# Designing a minibinder for VirS

The target is the HTH-type transcriptional regulator VirS from Acinetobacter stercoris.

Target sequence: MFIEELNQNIIKSISENKPSIQYVSQAMGISVRVLQNKLKLLDTSFVDELSMIRKNLAYKYLQNTNLSISEIAVLLAYKEQPSFNRSFKQWTGVTPLEWRGFVA

Starting minibinder sequence: SKKTVRELPKELFDLIKAAEESGNVKKYQKDIEKALEELKEKAKFEFDLNMLNAFIEKFQQVKEQQ

Folding the sequences together gives this model.
């Protein structure tokens, strides 16, 4: 299925620190324009799908207390921890550190 | 009043923390349950279920401690 293939390629791109539409479209063997058109038909965008994947991975990584917040930001392919903090706060209303302490 | 899926997580976080810190879950229980139902209703369209499950689990833990 297209969405499953897209999600797998986004996850792989995050692990390779290259979560861009250019890298993912190339990995899927389609042009950026084709990928964008398919996402538009599904009423979504690359940014939204990348954000959803990062969110799910963040929850999983935050459960592992051996990983620092800084390490999780790197694993999610953020340039720096403040960028991860801002994204996570937009998603949940709280910082990753607050969330980890809350669920512990 | 209806809240967006982004406002509900902060509200739930604050309400559950207040219940835990006060030791009086009954004071906050109806507000927490309402916010959980609203998040559950909206989560399938705007938000993933992992966050919802974490709030539900934490709420149960706080209730069991009191």
């Amino acid at each position: 299925m297209f969405i499953e293939e897209l999600n797998q390629n986004i996850i792989k791109s995050i692990s390779e620190n290259k979560p861009s539409i250019q890298y993912v479209s190339q990995a899927m063997g389609i042009s950026v324009r084709v990928l964008q058109n398919k996402l538009k038909l599904l009423d979504t965008s690359f940014v939204d799908e990348l954000s959803m994947i990062r969110k799910n991975l963040a929850y999983k990584y935050l459960q592992n207390t051996n990983l620092s917040i800084s390490e999780i930001a790197v694993l999610l392919a953020y340039k720096e921890q403040p960028s991860f903090n801002r994204s996570f706060k937009q998603w949940t209303g709280v910082t990753p550190l607050e969330w980890r302490g809350f669920v512990a | 009043s209806k809240k967006t899926v982004r406002e509900l997580p902060k509200e739930l976080f604050d309400l559950i923390k207040a219940a835990e810190e006060s030791g009086n879950v009954k004071k906050y229980q109806k507000d927490i349950e309402k916010a959980l139902e609203e998040l559950k209703e909206k989560a399938k369209f705007e938000f993933d279920l992992n966050m919802l499950n974490a709030f539900i689990e934490k709420f149960q833990q706080v209730k069991e401690q009191q």

All structures and outcomes here are computed predictions, not measurements.

## Helix 1 of the binder

The first candidate, Glu20→Gly, is predicted to leave a poorer binder than the starting sequence, which serves as the initial working design. The binder's Glu20 makes no steady contact with VirS, yet the glycine variant cannot be docked reliably. Contacts do not explain this, although glycine's flexibility may destabilize helix 1.

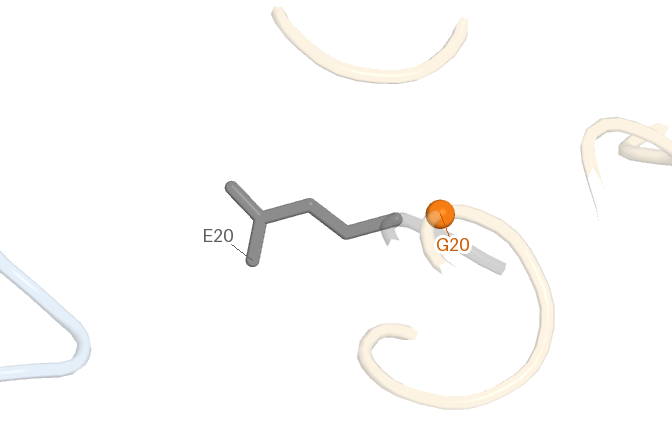
Glu20→Gly has no target residue near enough to draw; close-ups show the old side chain in gray, the new one in orange and target residues in blue. In every panel, a dashed line is a polar contact in that particular model; the description keeps to bonds found in a majority of the models.

With Phe13→Leu, predicted affinity falls far below that of the working design. The binder's Phe13, on helix 1, rests against the target's Val94, Glu98 and Phe102, whereas the leucine variant has no dependable placement. Leucine is hydrophobic too, so the loss suggests that this patch needs something more specific, perhaps a flat ring.

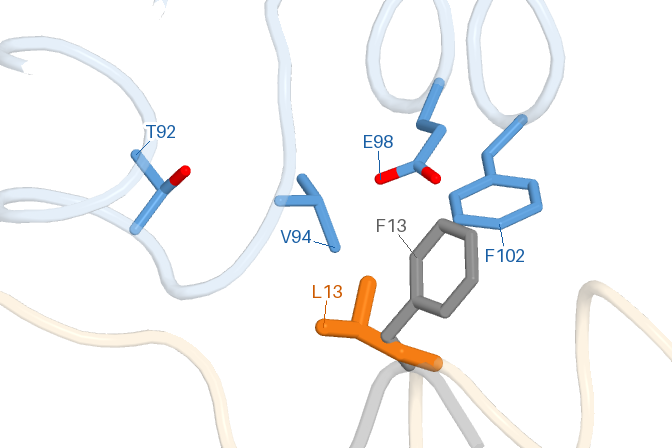
Phe13→Leu is shown with target residues Thr92, Val94, Glu98 and Phe102.

Computationally, the candidate carrying Phe13→Arg binds much less favorably than the working design. Arginine could in principle pair with the target's Glu98, but no trustworthy complex emerges. A flexible, charged chain is probably a poor replacement for a ring beside the target's nonpolar Val94 and Phe102.

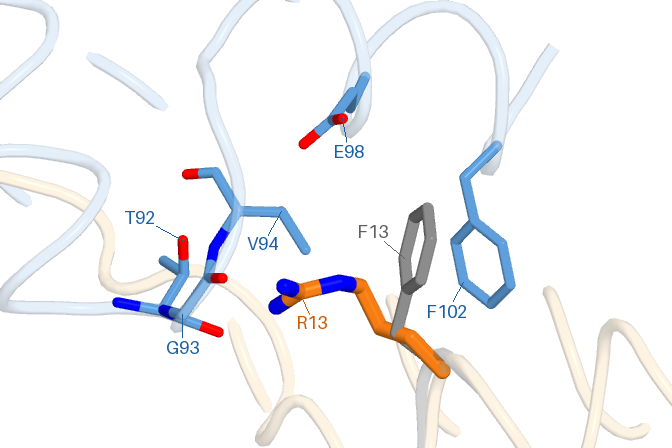
Phe13→Arg, laid onto the earlier design's pose, is shown with target residues Thr92, Gly93, Val94, Glu98 and Phe102.

Phe13→Val is also expected to give a far poorer binder than the working design, and its position on VirS is uncertain. Valine is short and branches close to the backbone, so it probably cannot cover the target surface that phenylalanine spans, from Val94 to Phe102.

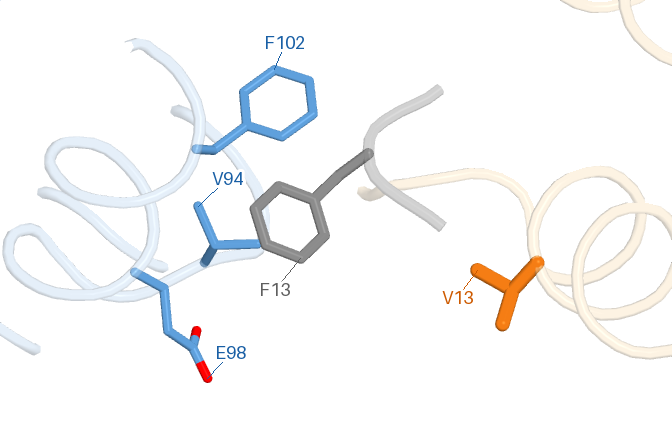
Phe13→Val, laid onto the earlier design's pose, is shown with target residues Val94, Glu98 and Phe102.

For Ile16→Leu, modelled affinity drops relative to the working design. The binder's Ile16 sits about a helical turn beyond Phe13 and also leans on the target's Phe102; with leucine, no reliable binding mode is found. The two side chains are isomers, so the position of the branch may matter to the fit.

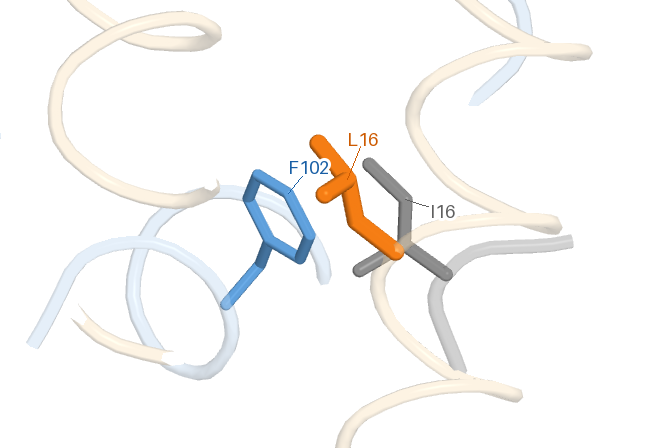
Ile16→Leu is shown with target residue Phe102.

## Helix 3 and the loop before it

In the prediction, the candidate with Lys58→Phe compares very unfavorably with the working design. The binder's Lys58, on helix 3, lies against the target's Phe102 and hydrogen-bonds to its backbone. Phenylalanine has no side-chain donor for that bond and is more rigid, which may be why the variant finds no convincing pose.

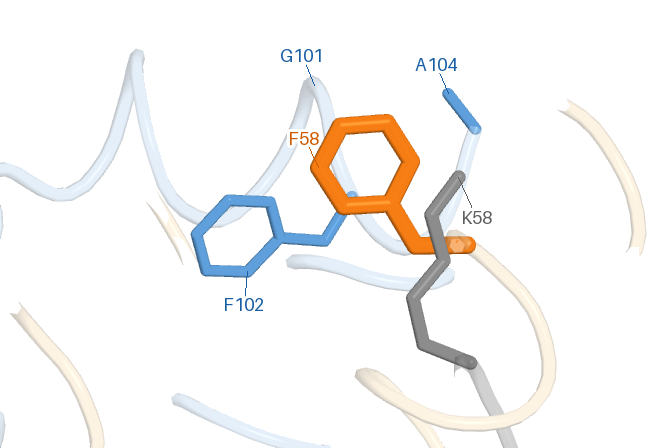
Lys58→Phe is shown with target residues Gly101, Phe102 and Ala104.

Phe45→Glu is predicted to make a far better binder, and this candidate becomes the working design. The binder's Phe45, in the loop before helix 3, has no steady partner on VirS, while glutamate there forms a salt bridge with the target's Lys55. Exchanging an idle hydrophobic ring for a complementary charge plausibly anchors the loop. The gain comes even though the binder's Met51 loses touch with the target's Tyr59 in this model.

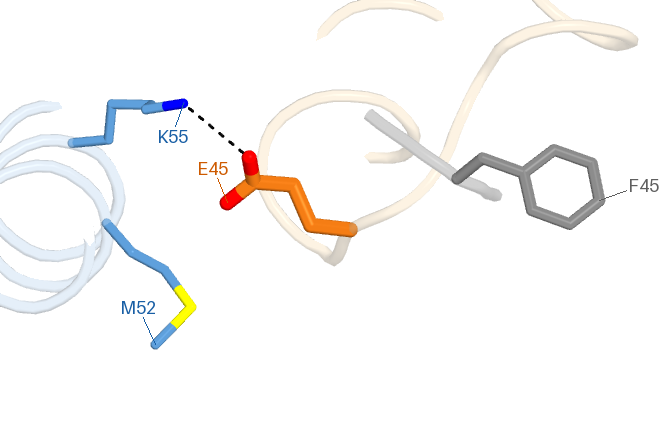
Phe45→Glu, with the old binder laid onto the new pose, is shown with target residues Met52 and Lys55.

Asn50→Arg lowers computed affinity relative to the new working design. The binder's Asn50, on helix 3, touches the target's Tyr59 and makes a backbone hydrogen bond with it. Arginine still touches the ring, but hydrogen-bonds to the target's Asn56 instead. The exchange evidently does not pay, perhaps because a positive charge is unwelcome near the target's Lys55 and Lys60.

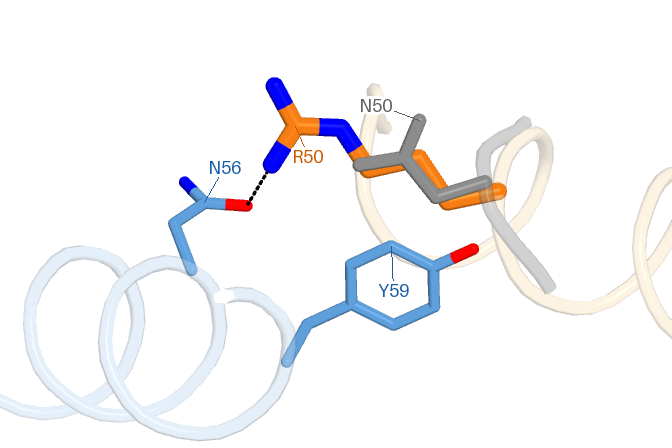
Asn50→Arg is shown with target residues Asn56 and Tyr59.

The candidate carrying Phe47→Tyr is modelled as binding much less favorably than the working design. The binder's Phe47, on helix 3, nestles among the target's Lys55, Tyr59, Trp91 and Thr92, with a backbone hydrogen bond to Asn56. Tyrosine meets only the target's Met52 and Asn56, and the change spreads to its neighbors.

The binder's Glu45 gives up its salt bridge and touches the target's Met52, while the binder's Asn50 leaves the target's Tyr59 and the binder's Met51 shifts from the target's Thr92 to Tyr59. The likely cause is a hydroxyl that the snug, largely nonpolar site cannot accommodate.

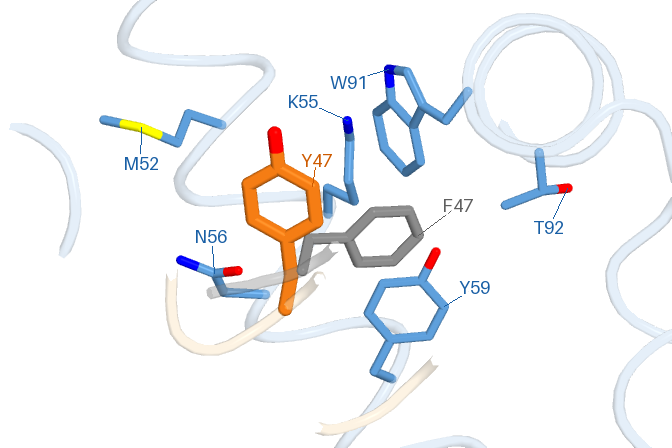
Phe47→Tyr is shown with target residues Met52, Lys55, Asn56, Tyr59, Trp91 and Thr92.

Lys58→Tyr is expected to leave the binder far weaker than the working design. Lysine lies along the target's Phe102, but the tyrosine variant cannot be placed with confidence. Both aromatic replacements fare badly here, even with a hydroxyl available for hydrogen bonding, suggesting that the site prefers a slender, flexible chain with a charged tip.

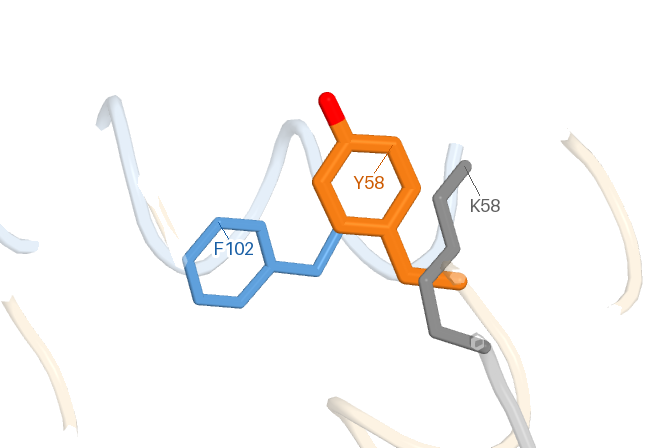
Lys58→Tyr is shown with target residue Phe102.

## Around the target's Gly93 and Val94

With Lys10→Thr, predicted affinity falls steeply from that of the working design. The binder's Lys10, on helix 1, lies over the target's Gly93, whereas threonine only grazes Thr92 and Gly93. Glycine has no side chain to extend toward a partner, so the binder probably needs a long one to reach this loop.

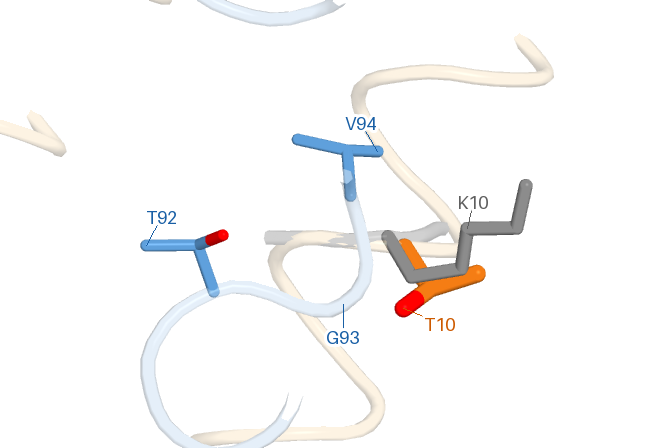
Lys10→Thr is shown with target residues Thr92, Gly93 and Val94.

Computationally, the Phe13→Ile candidate binds far less well than the working design. Isoleucine keeps contact with the target's Val94 and Phe102 but not Glu98, and the binder's Lys10 comes away from the target's Gly93. New contacts from the binder's Phe47 to the target's Asn56, and from its Met51 to the target's Tyr59, do not compensate. As with leucine and valine, a branched hydrocarbon seems unable to stand in for the ring.

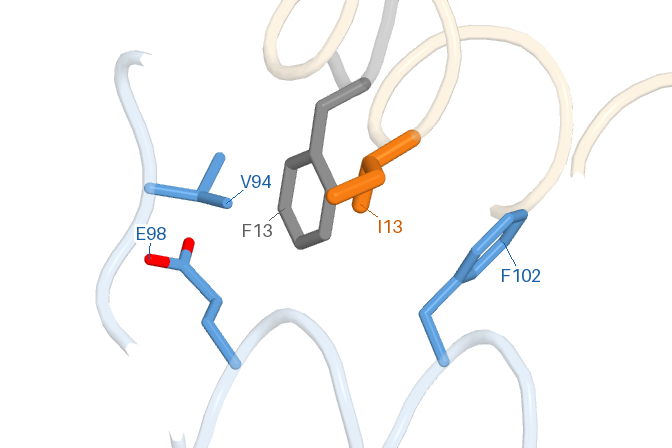
Phe13→Ile is shown with target residues Val94, Glu98 and Phe102.

## The surfaces of the target's Tyr59 and Thr92

Asn50→Met is predicted to yield a better binder and joins Glu45 in the working design. Methionine preserves both the contact and the backbone hydrogen bond with the target's Tyr59, and it also reaches the target's Asn56. Like arginine it is long, but it is uncharged, which probably suits the aromatic surface better. The improvement holds although the binder's Lys17 loses a contact with the target's Phe102.

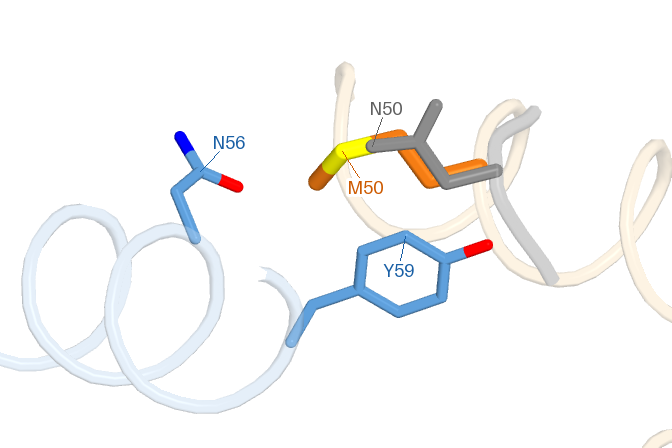
Asn50→Met is shown with target residues Asn56 and Tyr59.

For Pro9→Met, computed affinity rises far above that of the working design, so this substitution is carried forward too. Proline and methionine at this helix 1 position both touch the target's Thr92. The new contacts come from the binder's Arg6, which now lies against the target's Gln90, Trp91 and Thr92. Proline restricts the backbone and cannot donate a helical hydrogen bond, so replacing it may let the start of the helix settle against VirS.

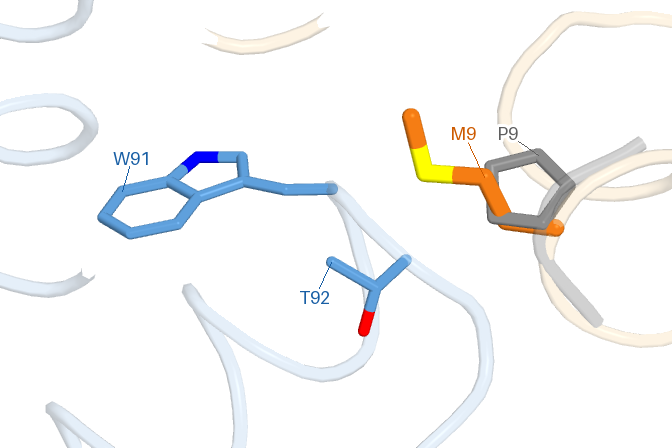
Pro9→Met is shown with target residues Trp91 and Thr92.

The candidate with Met51→Asp compares very poorly with the working design in the prediction. By this stage the binder's Met51, on helix 3, fits between the target's Tyr59, Thr92 and Trp99; with aspartate, no credible docking remains. A short, charged side chain would probably leave this space underfilled and be costly to strip of water.

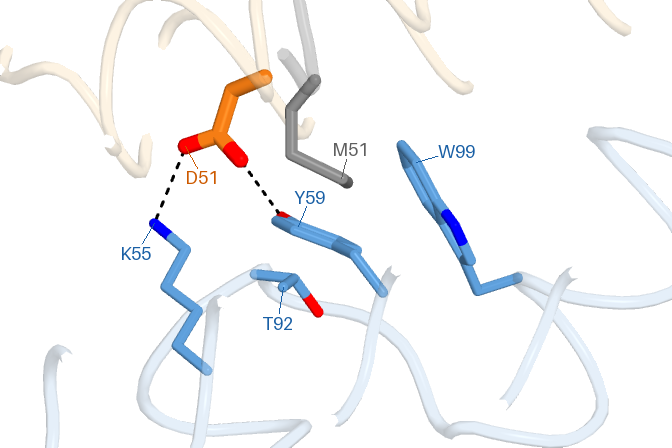
Met51→Asp is shown with target residues Lys55, Tyr59, Thr92 and Trp99.

## The patch between the target's Val94 and Phe102

Phe13→His is expected to leave binding about unchanged, and the working design keeps phenylalanine. Histidine touches the target's Val94 and Phe102 but not Glu98, just as isoleucine does, so these contacts cannot explain their different outcomes. Shape offers a reasonable inference: histidine is the only replacement tried here that retains a flat aromatic ring.

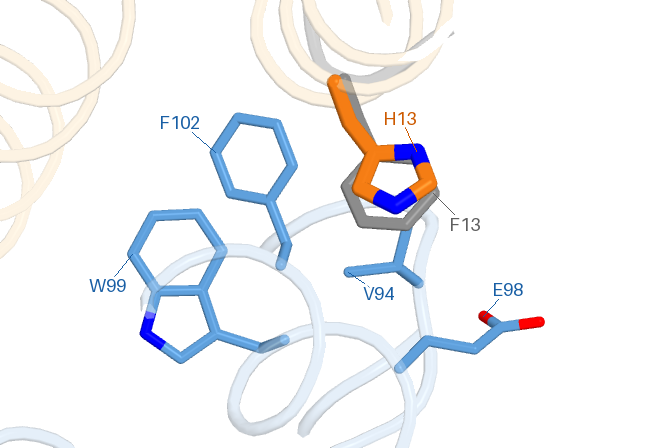
Phe13→His is shown with target residues Val94, Glu98, Trp99 and Phe102.

## The whole interface

The best design overall carries Pro9→Met/Phe45→Glu/Asn50→Met. It is predicted to bind far better than the starting sequence, with a confidently modelled interface.

Final sequence: SKKTVRELMKELFDLIKAAEESGNVKKYQKDIEKALEELKEKAKEEFDLMMLNAFIEKFQQVKEQQ

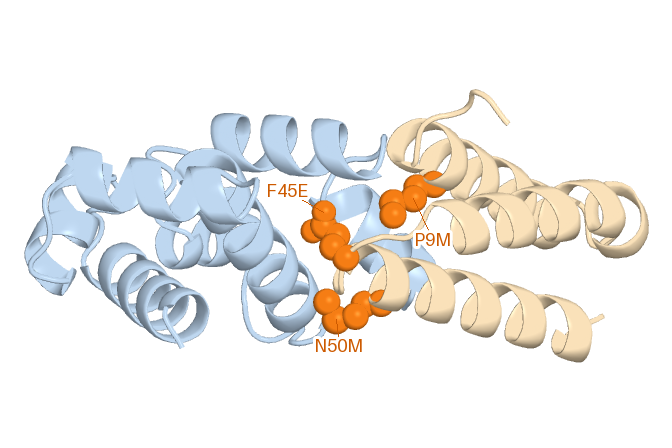
The final complex shows the target in pale blue and the binder in pale orange, with the side chains changed by Pro9→Met/Phe45→Glu/Asn50→Met as orange spheres.

On helix 1, the predictions favor an aromatic ring at binder position 13, phenylalanine or histidine, against the target's Val94 and Phe102, with isoleucine beside it at 16. They prefer methionine to proline at 9 and lysine to threonine at 10. These two residues and the binder's Arg6 cover the target from Gln90 to Gly93.

In the loop and helix 3, they favor glutamate at binder position 45 to pair with the target's Lys55, phenylalanine at 47, and methionines at 50 and 51 around the target's Tyr59. Lysine at 58 suits the target's Phe102 and its backbone. The binder's Ala54 and Phe55 also meet the target's Trp99, though neither is varied here.

The predictions argue against aliphatic residues or arginine at binder position 13, leucine at 16, glycine at 20, a ring hydroxyl at 47, arginine at 50, aspartate at 51 and aromatic rings at 58. Overall, they favor closely fitted nonpolar side chains across the target's aromatic surface, with a complementary charge at its edge.